Editing a minibinder against acyl-CoA-binding protein

A loop methionine, with two phenylalanines close by, marks this site on acyl-CoA-binding protein from Bacteroidota. The binder is a helical protein of 91 residues.

Target sequence: MTIEEQFEIAKQKILTLEEKPGNETMLELYRFNKQAIVGDLNIDPPKMFDFVAAAKYNAWKSVTGMSREEAMSKYINLVETLTENKRKMY

Starting binder: SLAGLSEADLKELVEALRRFKNGELGESDEPALQKLAYVLSESAKEAYEAGKLSEAVYRVFAKQLKDPSKMREYLENVDIDGLIEEIERLL

A model of the two together, with the target as the first chain:
């Protein structure tokens, strides 16, 4: 199974979670997905008072230079951790 | 909001932001930046109370940006030209 196939499976797994991950985890998923799909940050800086856009912008900027394969791997590992934690919680 | 600042405060803030763009920000600009941090914290509080922000994001704007180094870091990641234009429309 290719890393691209594993990455697509991981994106589907995240949609099946009964509970939404916390915002910090959602920003981690966001940044690795953007880096994997688009590459380095390529948008203009957001308006100062658009707090959600600012958080997203900073998260994506923080992974500048990370390769597509590494970004996919980190995304897959994070989803795997989330699904393992769900199995351990009763 | 920015509209709640006096004309003198808005002018000081514009000058501080221009110095920031030029790498010339000094300790004399810290009062203006603290007023901006206060406006940000008030706006973030309103958004949080309206259910538009998580507690984690709100805490950044309410607490961490009062640290001058964190405020400077934030300014590196936002549209400074757009902010200056917005303030100038209030003058």
């Amino acid at each position: 199974m290719t890393i691209e196939e594993q990455f697509e499976i991981a994106k589907q797994k995240i949609l099946t979670l009964e509970e939404k991950p916390g915002n910090e985890t959602m920003l981690e998923l966001y940044r690795f997905n953007k880096q994997a799909i688009v590459g380095d940050l390529n948008i203009d800086p957001p308006k100062m008072f658009d707090f959600v856009a600012a958080a997203k912008y900073n998260a994506w900027k923080s992974v500048t230079g990370m390769s597509r394969e590494e970004a996919m791997s980190k995304y897959i590992n994070l989803v795997e951790t989330l699904t393992e934690n769900k199995r351990k919680m009763y | 909001s920015l509209a709640g600042l006096s004309e003198a405060d808005l002018k000081e803030l514009v000058e501080a932001l221009r110095r920031f763009k030029n790498g010339e920000l000094g300790e004399s600009d810290e009062p203006a930046l603290q007023k901006l941090a206060y406006v940000l914290s008030e706006s973030a509080k309103e958004a949080y109370e309206a259910g538009k922000l998580s507690e984690a994001v709100y805490r950044v704007f309410a607490k961490q940006l009062k640290d001058p180094s964190k405020m400077r870091e934030y300014l590196e990641n936002v549209d400074i030209d757009g902010l200056i234009e917005e303030i100038e429309r209030l003058l």

All structures here are modelled, and their effects on binding are predicted rather than measured. Each mutant is made from the template, the best design so far, and its edits carry forward only if it improves on that template. Target residues are labelled as such; all others are the binder's.

Problem. Only mutants with better predicted binding are kept. Does D79L qualify?

Solution. It doesn't; predicted binding falls sharply. D79, in a loop, makes a backbone-to-backbone hydrogen bond with target P46, and the mutant cannot be placed reliably. Leucine has the same backbone groups, so that bond alone doesn't explain the loss.

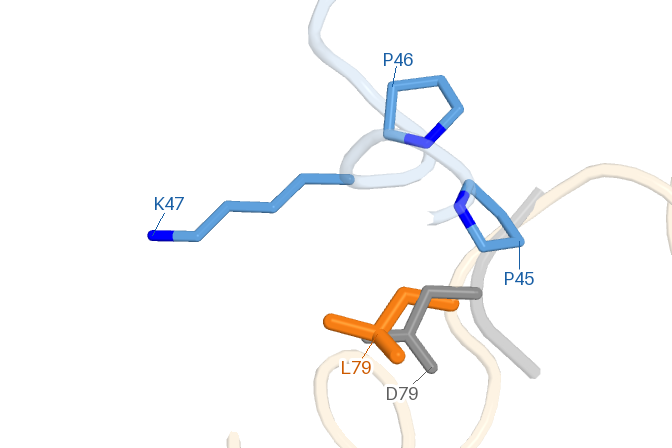
D79L, with the old side chain gray, the new one orange and target P45, P46 and K47 blue. In every panel, a dashed line is a polar contact in that particular model; the description keeps to bonds found in a majority of the models.

Problem. Do L75Y and D79L together weaken predicted binding?

Solution. Yes, greatly. L75 in helix 4 only grazes target M48, D79 bonds to target P46, and the mutant has no dependable pose. D79L is already damaging alone, so the tyrosine's effect is unknown.

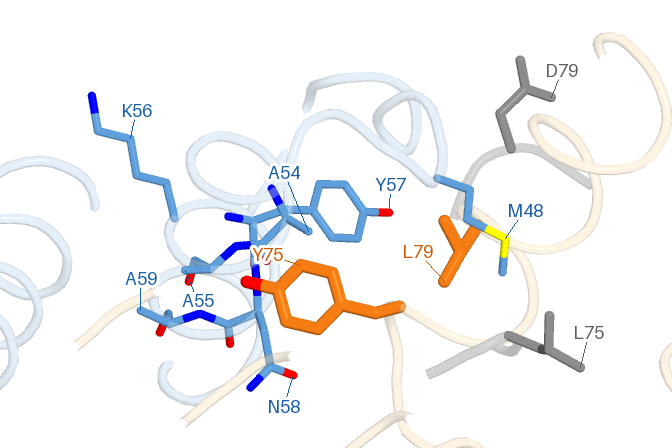
L75Y and D79L laid onto the template's pose, with target M48, A54 and Y57.

Problem. Is binding expected to be better or worse after L2G and N77L?

Solution. Worse, apparently, and the pose is uncertain. Loop residue L2 touches target F49, while N77 in helix 4 rests on target Y57 and hydrogen-bonds to target K61. Glycine removes a nonpolar side chain and leucine a hydrogen-bonding one; either could matter.

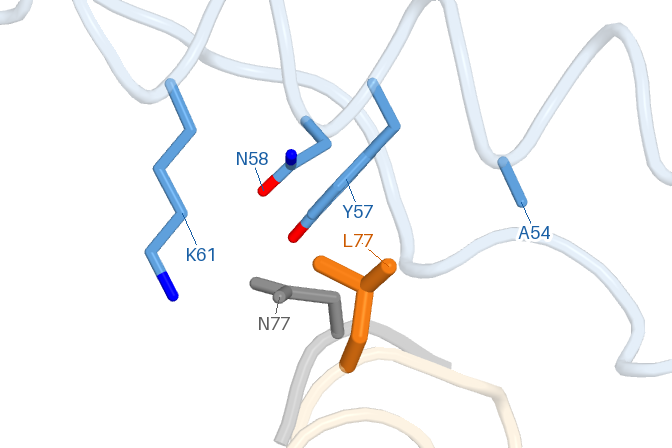
N77L with target Y57 and K61.

Problem. Classify V39P with M71F as enhancing, reducing or neutral for predicted affinity.

Solution. Strongly reducing, with no reliable placement. V39 in helix 2 lies against target F49, and M71 in helix 4 brushes target M48. Proline may distort helix 2, though neither edit is tested alone.

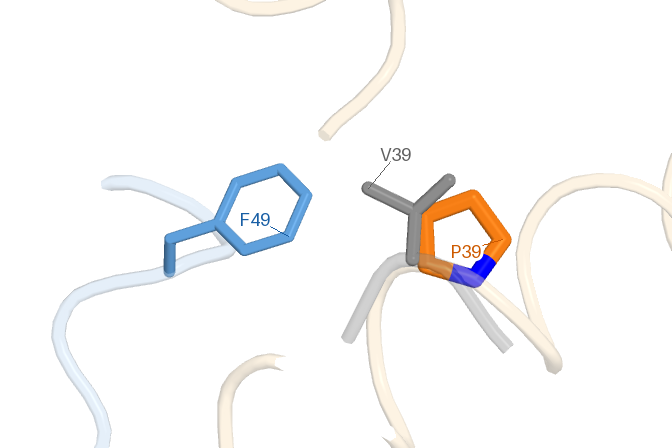
V39P with target F49.

Problem. Does L40V with A44D qualify as a predicted improvement?

Solution. It doesn't; modelled binding drops steeply and the pose is unsettled. In helix 2, L40 spans target M48, F49 and F51, and A44 meets target F51. Valine may fall short of this nonpolar patch, while aspartate would put a charge against it.

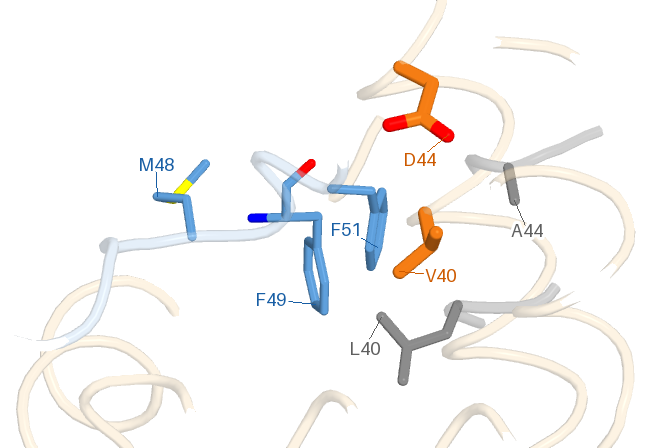
L40V and A44D with target M48, F49 and F51.

Problem. Are L53E and E76V predicted to make a weaker binder?

Solution. Yes, weaker, without a convincing pose. Loop residue L53 covers target F51, whereas E76 in helix 4 hardly reaches target K61. Charge beside the aromatic ring seems the likelier cause, but the edits are not separated.

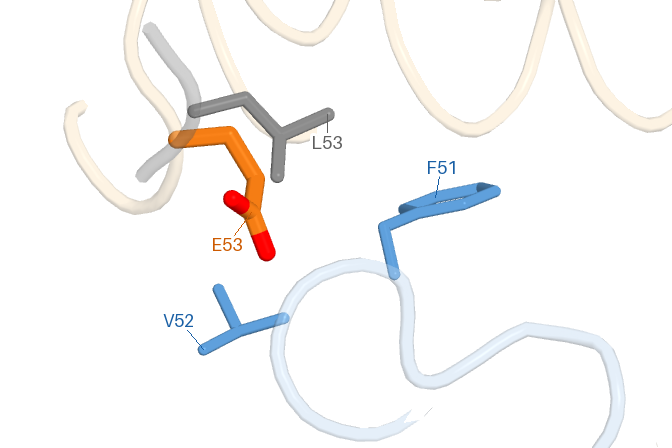
L53E with target F51 and V52.

Problem. Would modelled binding be better or worse after L40M and A44W?

Solution. Worse, and the placement is doubtful. L40 contacts target M48, F49 and F51, sharing the last with A44. Both replacements are hydrophobic, so shape may be the trouble, perhaps a bulky tryptophan in an alanine's space.

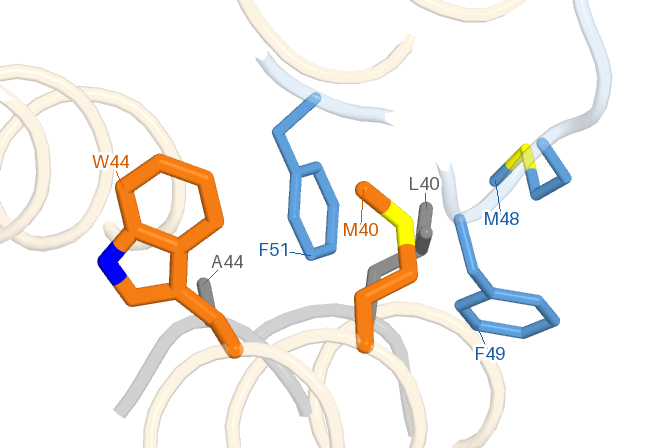
L40M and A44W with target M48, F49 and F51.

Problem. Classify D79I by its effect on predicted affinity.

Solution. Strongly affinity-reducing. No trustworthy pose shows whether the bond to target P46 survives. A branched, nonpolar side chain might disfavor the loop shape that presents it.

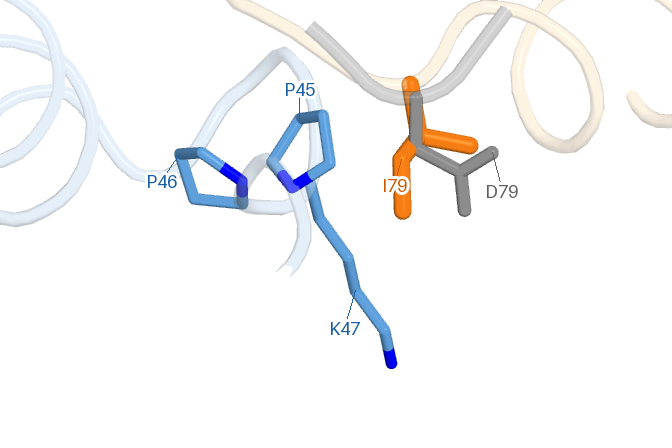
D79I with target P45, P46 and K47.

Problem. The budget covers only predicted gains. Does L2E with S43N qualify?

Solution. No; computed binding is far weaker and the pose unreliable. L2 touches target F49, and S43 in helix 2 sits against target F49 and F51. Those rings may suit neither a charged glutamate nor a polar group larger than serine.

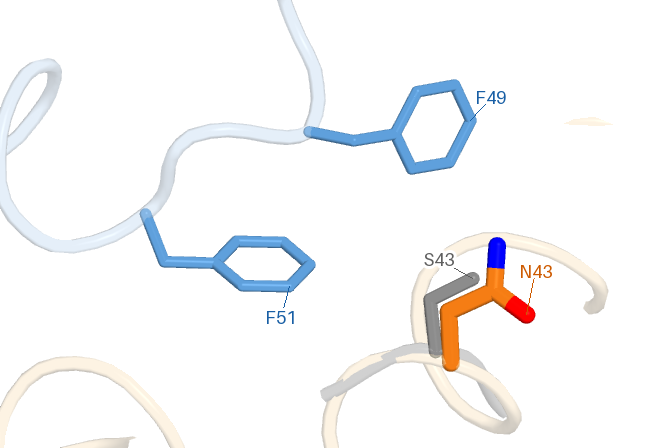
S43N laid onto the template's pose, with target F49 and F51.

Problem. Does D79Y weaken predicted binding?

Solution. Yes, though less than leucine or isoleucine does. Y79 keeps the backbone bond to target P46, so contacts don't explain the decline. All three replacements remove a small, charged side chain that may support the loop.

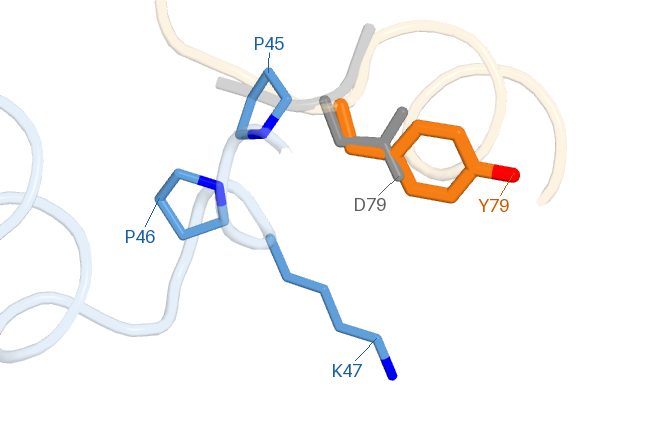
D79Y with target P45, P46 and K47.

Problem. Is predicted binding better or worse after L83S and I87V?

Solution. Better, and this mutant becomes the template. In helix 5, S83 keeps leucine's contact with target M48 and adds a hydrogen bond to its backbone. V87 grazes target F49, where I87 had no steady contact. L36 leaves target M48, but L13, L17 and V57 now meet target F49, M48 and A55 respectively. The smaller side chains may let the binder settle differently, though neither earns the credit alone.

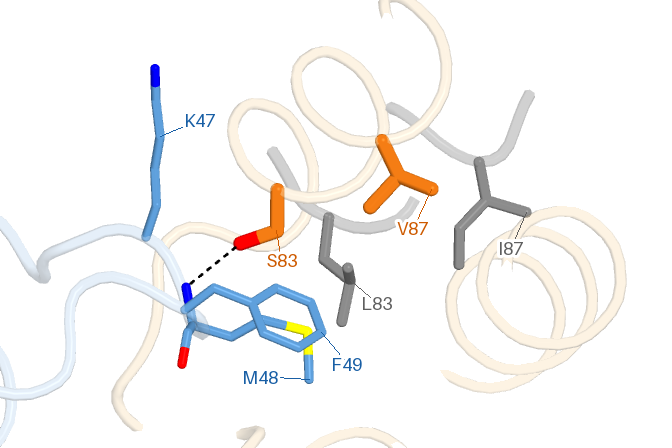
L83S and I87V with target K47, M48 and F49.

Problem. Classify L53N with D79I as enhancing, reducing or neutral for computed affinity.

Solution. Strongly reducing, with no settled pose. The template's L53 covers target F51 and its D79 bonds to target P46. Polar asparagine probably suits the ring poorly, but D79I could account for the loss by itself.

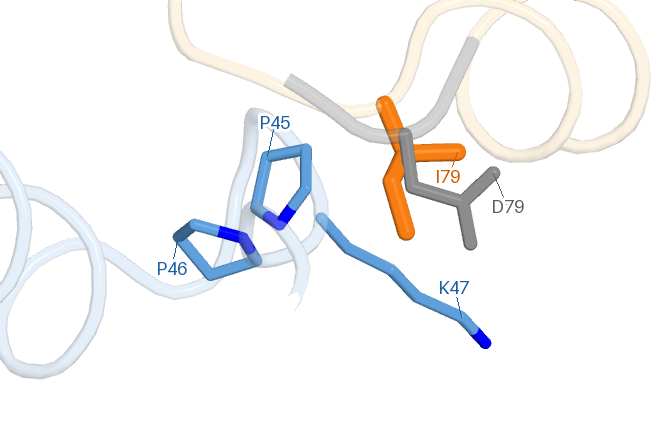
D79I with target P45, P46 and K47.

Problem. Does V78I qualify as a predicted gain?

Solution. It doesn't; modelled binding is about flat, so the template stays. Both side chains rest on target M48 from this loop position, and the extra carbon finds no new partner.

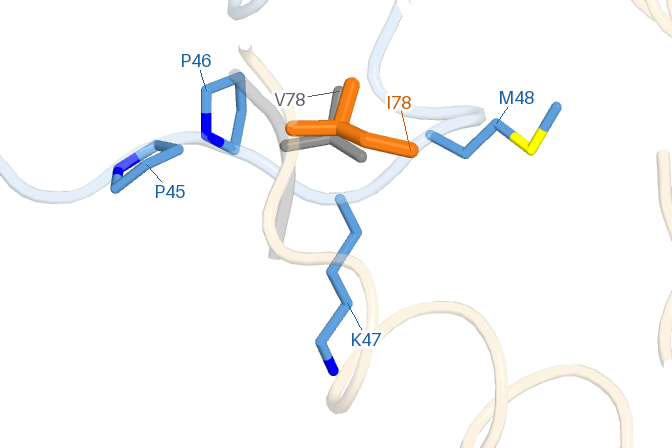
V78I with target P46 and M48.

Problem. Is L65F expected to make a weaker binder?

Solution. No, a stronger one in the model, and the edit joins the template. L65 in helix 3 has no lasting contact, but F65 reaches target F51, plausibly supplying favorable aromatic packing. F61 gains target A55 and Y74 gains target F51, while V57 and N77 lose their packing against target A55 and K61 respectively.

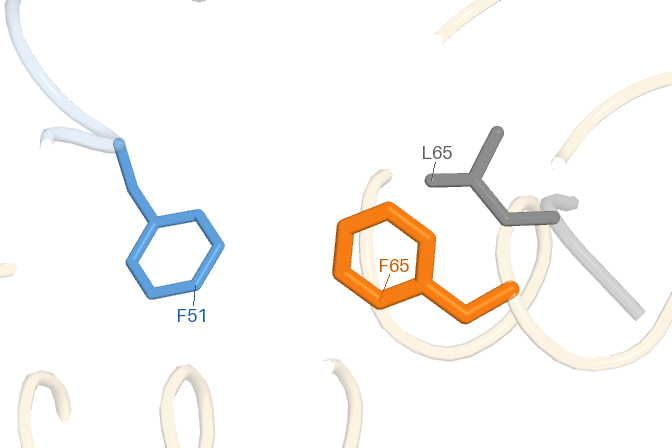
L65F with target F51.

Problem. Would predicted binding be better or worse after L53K and V78M?

Solution. Worse. Where V78 touches only target M48, M78 also reaches target P46, A54 and Y57, and L75, I80 and V87 gain contacts too. However, K53 loses leucine's hold on target F51, Y74 leaves that ring, and V39 and S43 leave target F49. Uncovering the rings may outweigh the gains.

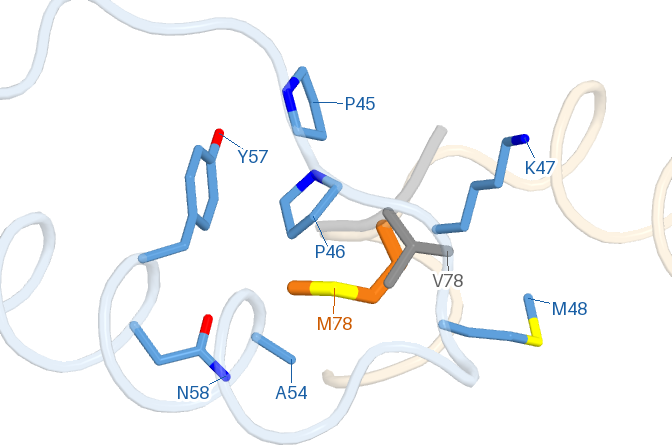
V78M with target P46, M48, A54 and Y57.

Problem. Classify V78T with L91I by its effect on predicted affinity.

Solution. Affinity-enhancing, and both edits enter the template. T78 touches target M48 as valine does, and the terminal residue 91 has no steady contact before or after. Threonine adds polarity in a valine-like shape, but the contacts leave the gain unexplained.

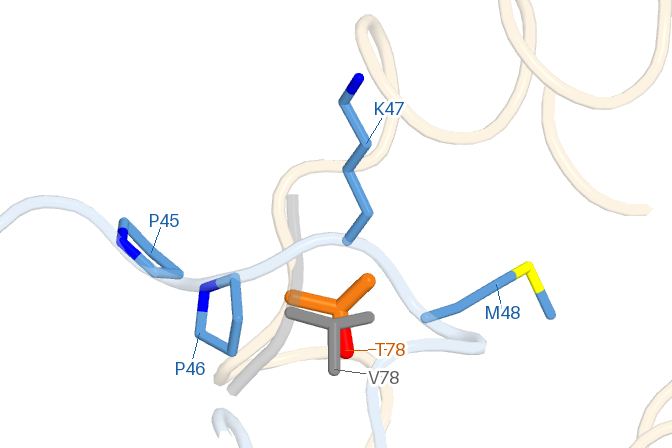
V78T with target P46 and M48.

Problem. Only a predicted gain earns a place. Does L40K qualify?

Solution. It doesn't; computed binding falls sharply, leaving no credible pose. L40 lies against target M48, F49 and F51, where lysine would probably bury an unpaired charge.

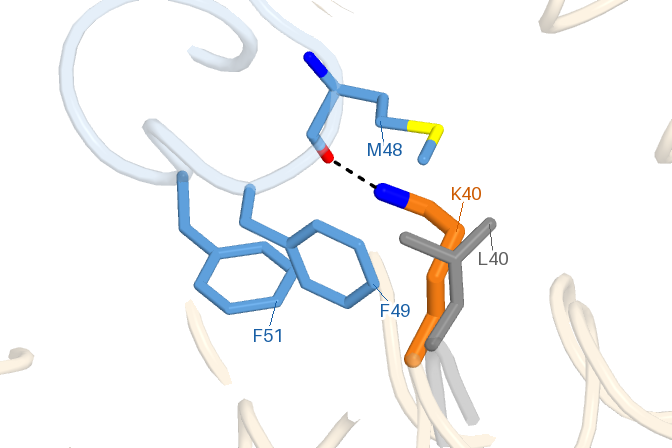
L40K with target M48, F49 and F51.

Problem. Do L53K and V57I weaken modelled binding?

Solution. Yes. In helix 3, V57 only brushes target N23, L27 and A55, while I57 settles against the last, and L75 gains target M48. But position 53 and L40 lose target F51, and S54 loses target N23. Reduced cover of the ring again seems costly, even though R89 no longer sits near the like charge of target K47.

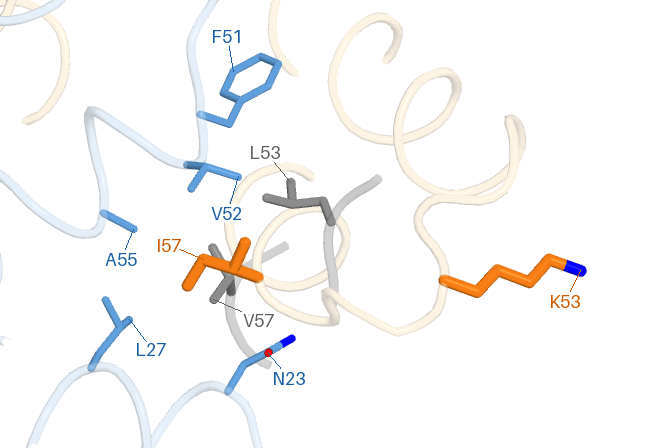
L53K and V57I with target N23, F51 and A55.

The best design overall carries L65F, V78T, L83S, I87V and L91I. It is predicted to bind far better than the start, with a confidently modelled interface.

Final binder: SLAGLSEADLKELVEALRRFKNGELGESDEPALQKLAYVLSESAKEAYEAGKLSEAVYRVFAKQFKDPSKMREYLENTDIDGSIEEVERLI

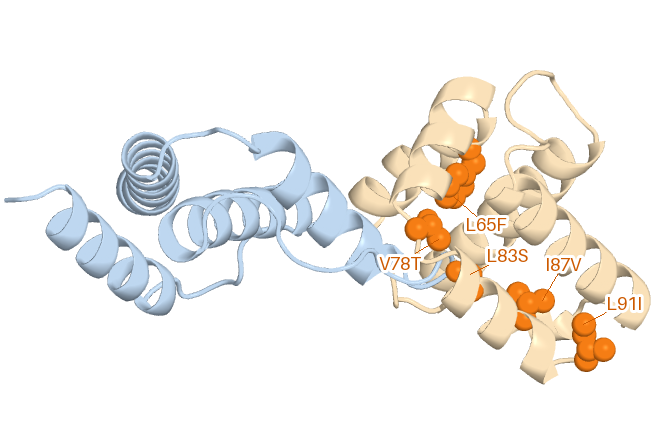
The final complex, with the target pale blue, the binder pale orange and side chains that differ from the start as orange spheres.

The predictions favor close, mostly nonpolar cover of target M48, F49 and F51. L40 spans all three. L2 and V39 meet target F49, while L53 and the aromatic F61, F65 and Y74 surround target F51, with small side chains at 43 and 44 alongside. Valine, isoleucine or threonine at 78 fits against target M48.

They also favor polar groups where partners are available: Y74 and S83 bond to the backbone of target M48, and N77 to target K61. Position 79 bonds through its backbone to target P46, yet aspartate there beats every replacement tried. The predictions disfavor lysine at 40 and hydrophobic residues at 79. Less certainly, because those edits come in pairs, they disfavor polar or charged residues at 53, larger ones at 43 and 44, and proline in helix 2.